Side-chain recognition between a nanobody and a tetratricopeptide repeat protein

The target was a tetratricopeptide repeat protein from Synechococcales, or possibly one domain of it: MSRDDCLREVTLDRLEEQIAVCDKVVAAYPDDPGPRNERYLLHSLAGNDEQACEDLREALRLAERLPEDELDAQLRSDLEVRRELCAEGPLTSPPTPPAPSP

The starting nanobody, numbered sequentially rather than by an antibody scheme, was: QVQLQESGGGLVQTGGSLRLSCKASGRNIKLVEAAWSRQAPGKQREFVASILVVTGTTYYSGSVKGRFTVSRDNAKETVYLQMNDLKPEDSAVYYCAAYILVRDDDGTMIKQYWGRGTQVTVSS

Co-folded model of the target and the binder:
């Protein structure tokens, strides 16, 4: 099982099959935040908001424990962008911009 | 080859509006997710807004919520950031990042791409 298999051979029609592949990648590399950050994307696309946020929070925790020279620069940037998305719980449906208050 | 490029930046007065574009170009591609971030001089890069392009789901930082809107044009493989009621603290270089589904002879993968940034300056 390759570290890069989470986002390889993806079809948007069969996200559950790709998530199952990524489950094996995460199990093979449990201390690597990369596969969890990628499974976050797959779960988000599939509408599995709670599971997506579980992966994102664990990816952030794992990344904090890695030496800076072991964390890929693009992964670090991706996690910084995503840091606040799950701070209060599962992903929420996107708000329309707030309507003016009555 | 696949490229991601921002455009639409410029100088605008406080209270004004700008629309940024983030265009993915290349053969056999589809935008999956795009995110806008920004960086002002002397500050860390911060999240602005994102969209799951496939589903239309959007997210906003608290600092821009209610003023900025992210949207998509799937025919053009482009994501937009509409910025209204701009303030001097919105001045920054705005970066687009995207996950793009790429189909080539070696198969189909989702890969991450980054744009070079576009400057937004809001004057008093």
């Amino acid at each position: 099982m390759s570290r890069d298999d989470c986002l390889r051979e993806v079809t948007l029609d069969r996200l559950e099959e790709q998530i199952a592949v990524c489950d094996k990648v995460v199990a093979a590399y449990p201390d690597d935040p990369g596969p969890r950050n990628e499974r976050y994307l797959l779960h988000s696309l599939a509408g599995n908001d709670e599971q997506a946020c579980e992966d994102l929070r664990e990816a952030l925790r794992l990344a904090e424990r890695l030496p800076e020279d072991e964390l890929d620069a693009q992964l670090r940037s991706d996690l910084e962008v995503r840091r606040e998305l799950c701070a209060e719980g599962p992903l929420t449906s996107p708000p329309t911009p707030p309507a003016p208050s009555p | 080859q696949v490229q991601l490029q921002e455009s639409g930046g410029g100088l605008v007065q406080t209270g004004g509006s700008l629309r940024l574009s983030c265009k993915a170009s290349g053969r056999n591609i589809k935008l999956v997710e795009a995110a806008w971030s920004r960086q002002a001089p002397g500050k860390q890069r911060e999240f602005v807004a994102s969209i799951l392009v496939v589903t239309g789901t959007t997210y906003y930082s608290g600092s821009v919520k209610g003023r900025f809107t992210v949207s998509r044009d799937n025919a053009k493989e482009t994501v937009y950031l509409q910025m209204n009621d701009l303030k001097p603290e919105d001045s920054a270089v705005y970066y687009c990042a995207a996950y793009i589904l790429v189909r080539d002879d070696d198969g189909t993968m989702i890969k991450q791409y980054w744009g070079r940034g576009t400057q937004v300056t809001v004057s008093s």

The site combined a target loop, L7 to L12, with helical surfaces bearing L41, L45, D78, R82 and L85. The binder's CDR3 ran along the loop, CDR1 and CDR2 lay against the helices, and framework residues reached target Q74, V81 and L85. All structures and effects on binding were computed, not measured.

The first candidate, T58L/Y99R, came out far behind the starting design in the prediction. Binder T58 had only grazed the target, but Y99 had packed against target L7, L41 and D78 and hydrogen-bonded to D78. No reliable pose emerged, possibly because a charge was poorly tolerated between the leucines.

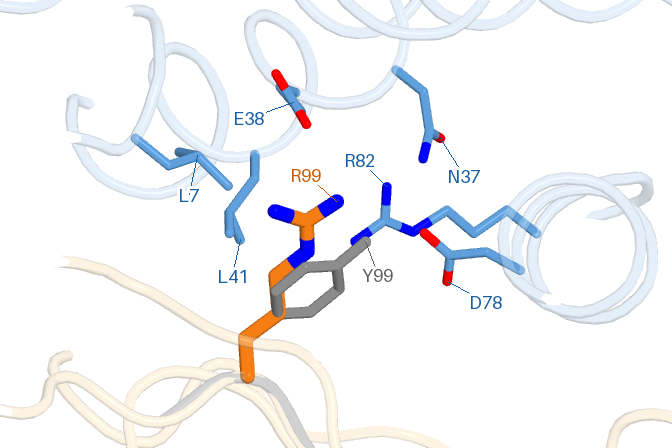
Y99R is overlaid on the earlier pose, with the old side chain gray, the new one orange and target residues, including L7, L41 and D78, blue. In every panel, a dashed line is a polar contact in that particular model; the text goes by what most predictions agree on, which may be fewer bonds.

Y99W/M109I was predicted to impair binding severely, and the binder could not be placed with confidence. Tryptophan may have been too bulky for the tyrosine's space, but binder M109, which had rested on target R8, changed too.

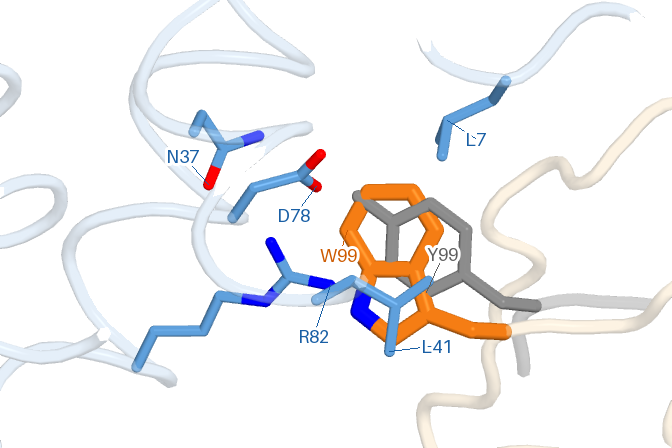
Y99W is shown with target L7, L41 and D78.

With V32D/T108A, the prediction fell far behind and gave no dependable pose. Binder V32 had touched target L41 and L45, a nonpolar setting likely to disfavor aspartate. Binder T108 had bonded to target E9 through its backbone, which alanine could in principle also do, although the two effects were not separated.

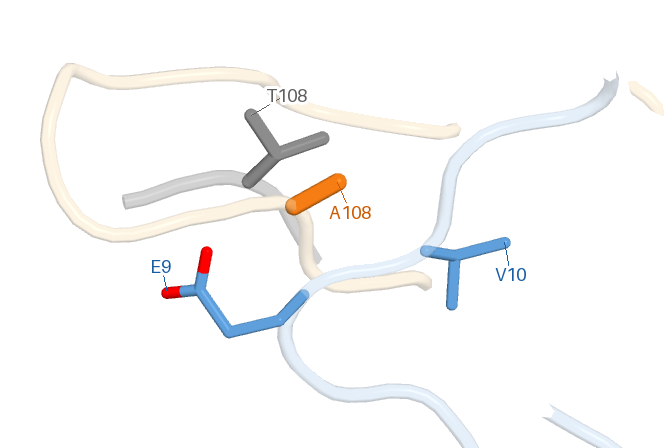
T108A is overlaid on the earlier pose beside target E9 and V10.

Y59I came out behind in the prediction. Both side chains at this CDR2 position packed against target L85, so the contacts left the difference unexplained.

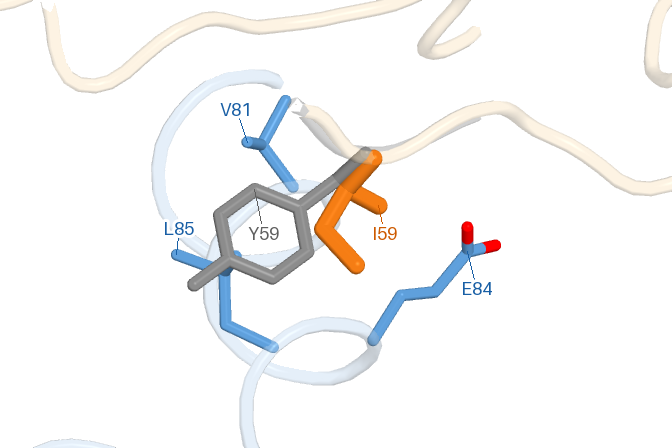
Y59I is shown near target V81, E84 and L85, with the old binder overlaid on the new pose.

T57K/M109N was predicted to improve binding greatly and became the best design so far. In CDR2, T57 had scarcely reached target P94, whereas lysine formed a salt bridge with target D49 and leaned on S93. In CDR3, asparagine kept the packing against target R8 and added a hydrogen bond to the backbone of E9. Either new polar contact could have contributed, and both substitutions were carried forward.

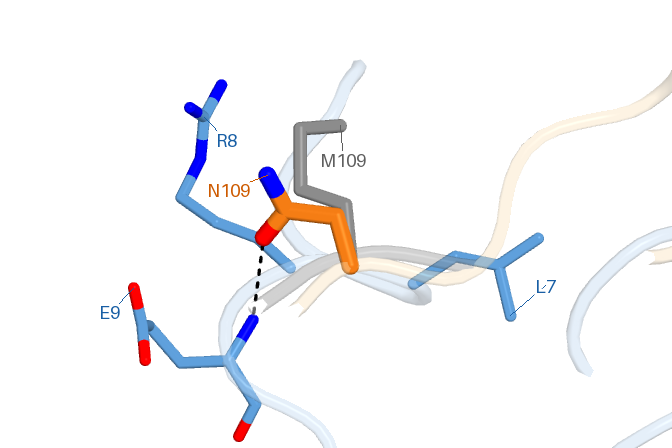
M109N is shown beside target L7, R8 and E9.

Against this new design, Y99V/N109S came out far behind, with no trustworthy predicted pose. Valine was probably too short to replace a tyrosine that spanned target L7 and L41 and now bonded to both N37 and D78. Serine may likewise have fallen short of the target E9 backbone.

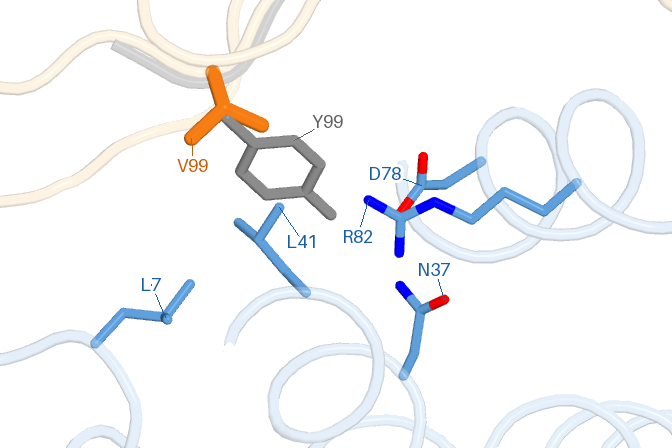
Y99V is overlaid on the earlier pose among target L7, N37, L41 and D78.

E33D left predicted binding about the same and was not kept. The shorter CDR1 acid retained the salt bridge to target R82 and the contact with L41, although binder Y99 stopped packing against target D78. Either length of acid appeared to serve.

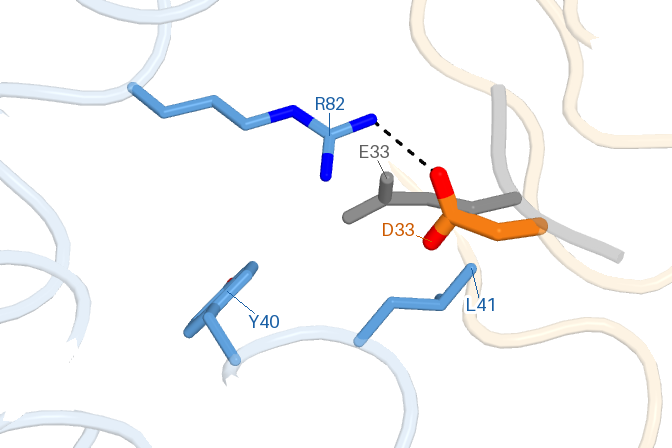
E33D is shown with target Y40, L41 and R82.

The candidate Y99R/N109R was predicted to impair binding sharply and yielded no convincing pose. One arginine replaced the ring beside the target's leucines, and the other replaced the amide beside target R8. Charge burial and repulsion were both plausible causes.

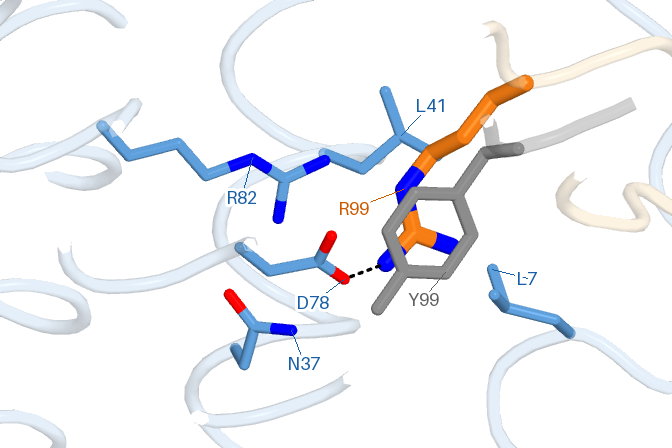
Y99R is shown among target L7, L41, D78 and R82.

T108Y put the design behind in the prediction. The backbone hydrogen bonds to target E9 and V10 persisted and the ring found no new partner, so the contacts offered no clear cause.

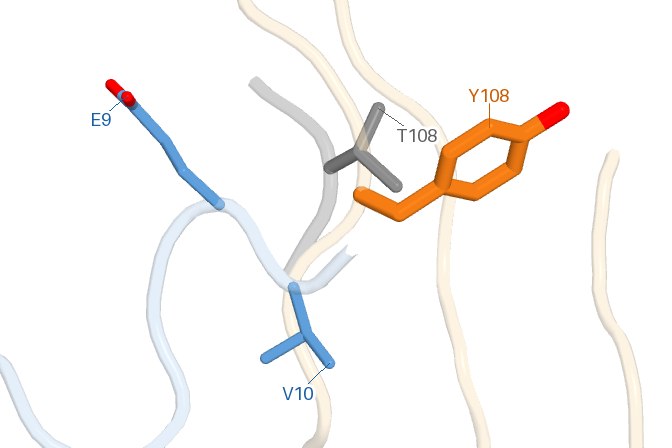
T108Y is shown beside target E9 and V10.

Y99M was predicted to impair binding. Methionine still touched target L41 but gave up the packing on L7 and D78 and the hydrogen bonds to N37 and D78. A flexible nonpolar chain seemed an incomplete replacement for the ring.

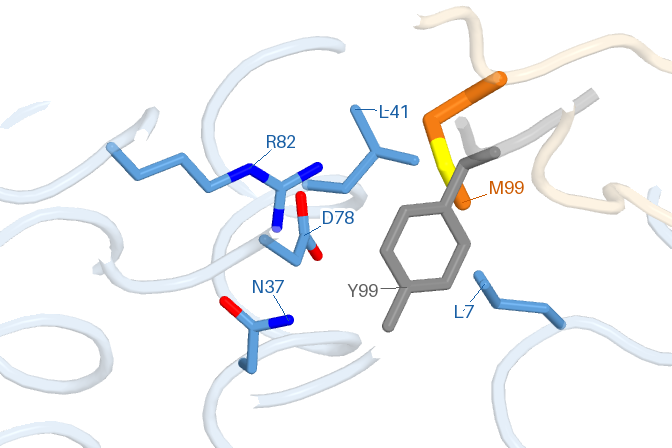
Y99M is shown with target L7, N37, L41 and D78.

The pair T58V/L101Y came out behind in the prediction. Valine settled against target P94, while tyrosine kept the leucine's contact with target L12, packed against V10 and bonded to its backbone. Binder K30, however, lost target L12. Whether that loss mattered was unclear, but the added contacts brought no net benefit.

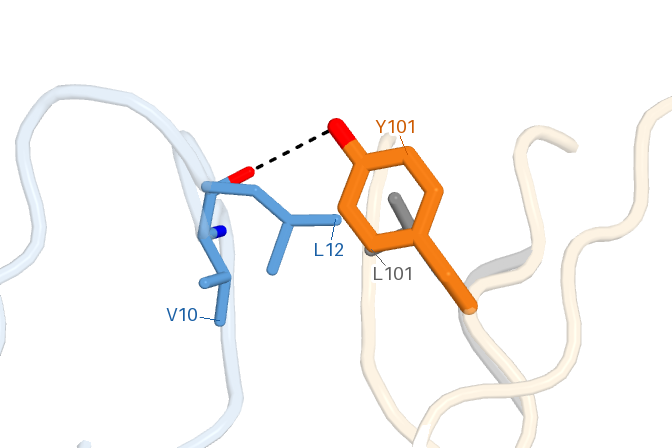
L101Y is shown beside target V10 and L12.

K57T/Q112N finished roughly level in the prediction and was not adopted. Threonine gave up the salt bridge to target D49, and asparagine only brushed target Q74 and D78, where glutamine had hydrogen-bonded to D78. Neither interaction therefore seemed essential, which pointed to binder N109 as the main source of the earlier gain.

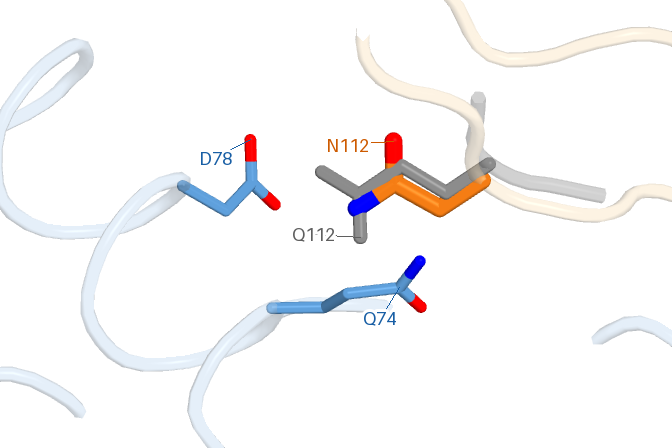
Q112N is shown with target Q74 and D78.

Y99F came out ahead in the prediction and was carried forward. Without its hydroxyl, the ring lost the hydrogen bonds to target N37 and D78 but stayed against L7 and L41. Elsewhere, binder S37 and R45 gained target V81 and binder I110 gained target L41, while binder K30 and L101 left target L12. The ring's fit apparently mattered more than its hydrogen bonds, which may not have repaid the cost of removing a hydroxyl from water.

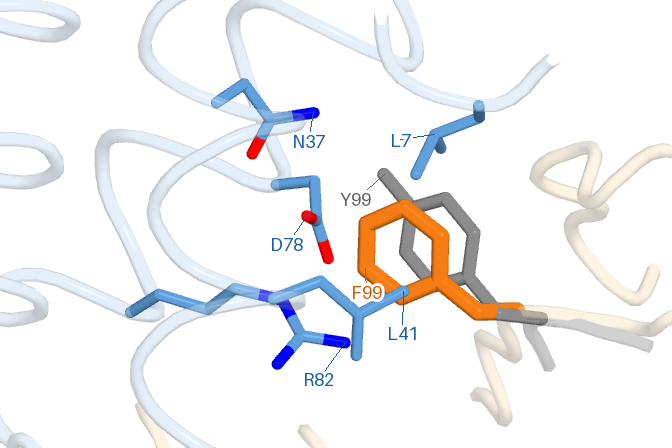
Y99F is shown among target L7, N37, L41 and D78.

The reversion N109M was predicted to impair binding greatly. Asparagine had packed against target R8 and bonded to the E9 backbone, whereas methionine hardly reached L7 and R8. Binder W114 also lost target L75. This single substitution confirmed the modelled value of asparagine, whose short polar side chain probably suited the loop's exposed backbone.

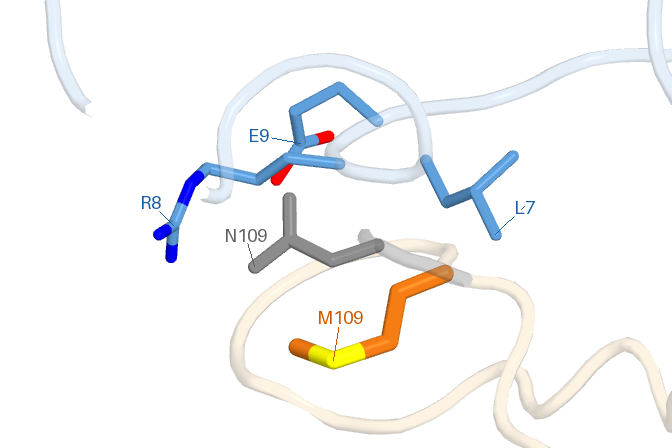
N109M is shown beside target L7, R8 and E9.

T55V/I110L fell behind the best design so far in the prediction. Binder position 55 lost only a marginal touch on target L45. Leucine at 110 kept the backbone bond to target L7 and the packing on L7 and L41, but no longer met V10, and binder V32 lost target L41. Isoleucine's branching may have fitted better, though it was not tested separately.

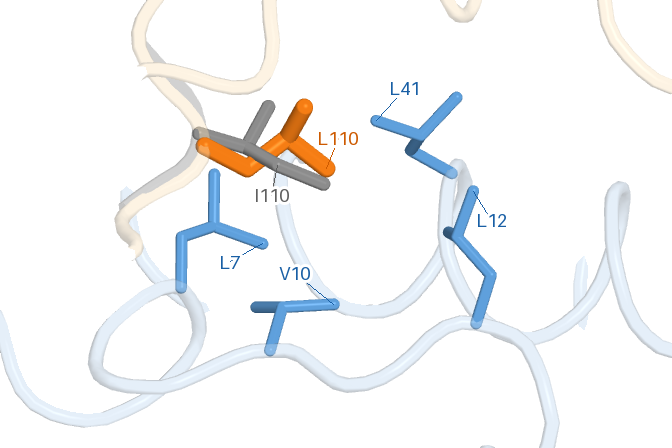
I110L is shown with target L7, V10, L12 and L41.

V54W/T108Y was predicted to improve binding and was kept. Tryptophan retained the valine's contacts with target L12 and L45 and extended to V10. The backbone at binder 108 now bonded to target E9 but not V10, binder D106 gained a salt bridge to target R8, and binder N109 lost its bond to target E9. Because T108Y alone had been unfavorable in an earlier design, the tryptophan's broader nonpolar coverage was the likelier source of the gain, although the two may have cooperated.

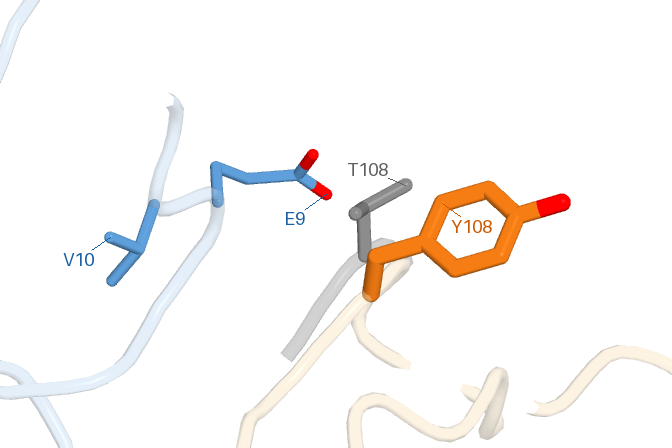
T108Y is shown with target E9 and V10.

The best design overall carried V54W/T57K/Y99F/T108Y/M109N and came out far ahead of the start, with a confidently predicted interface: QVQLQESGGGLVQTGGSLRLSCKASGRNIKLVEAAWSRQAPGKQREFVASILVWTGKTYYSGSVKGRFTVSRDNAKETVYLQMNDLKPEDSAVYYCAAFILVRDDDGYNIKQYWGRGTQVTVSS

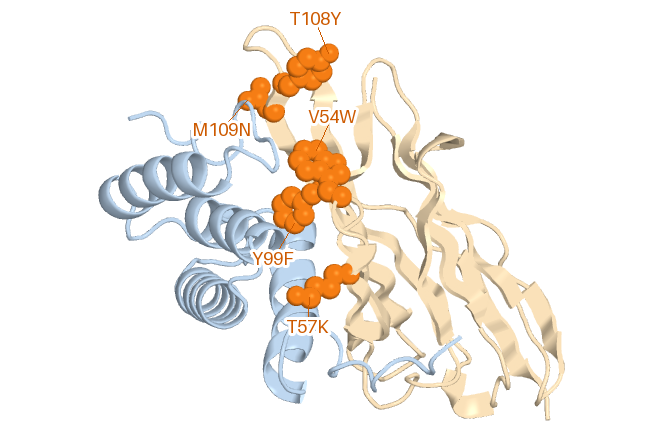
The whole final complex is shown with the target pale blue, the binder pale orange and the side chains that differ from the start as orange spheres.

Taken together, the predictions favored closely fitted nonpolar side chains over target L7, V10, L12, L41 and L45. On the binder, these were phenylalanine at 99 and, on the weaker evidence of paired substitutions, valine at 32, tryptophan at 54 and isoleucine at 110. Along the target loop, they favored asparagine at binder 109, flanked by backbone hydrogen bonds from 108 and 110. Tyrosine at binder 59 suited target L85, and either acid at binder 33 suited target R82, while the polar contacts of binder 57 and 112 appeared dispensable.

The predictions disfavored methionine at 99 or 109, isoleucine at 59 and tyrosine at 108 on its own. Candidates with arginine, valine or tryptophan at 99, or aspartate at 32, fell far behind, though each also carried another substitution.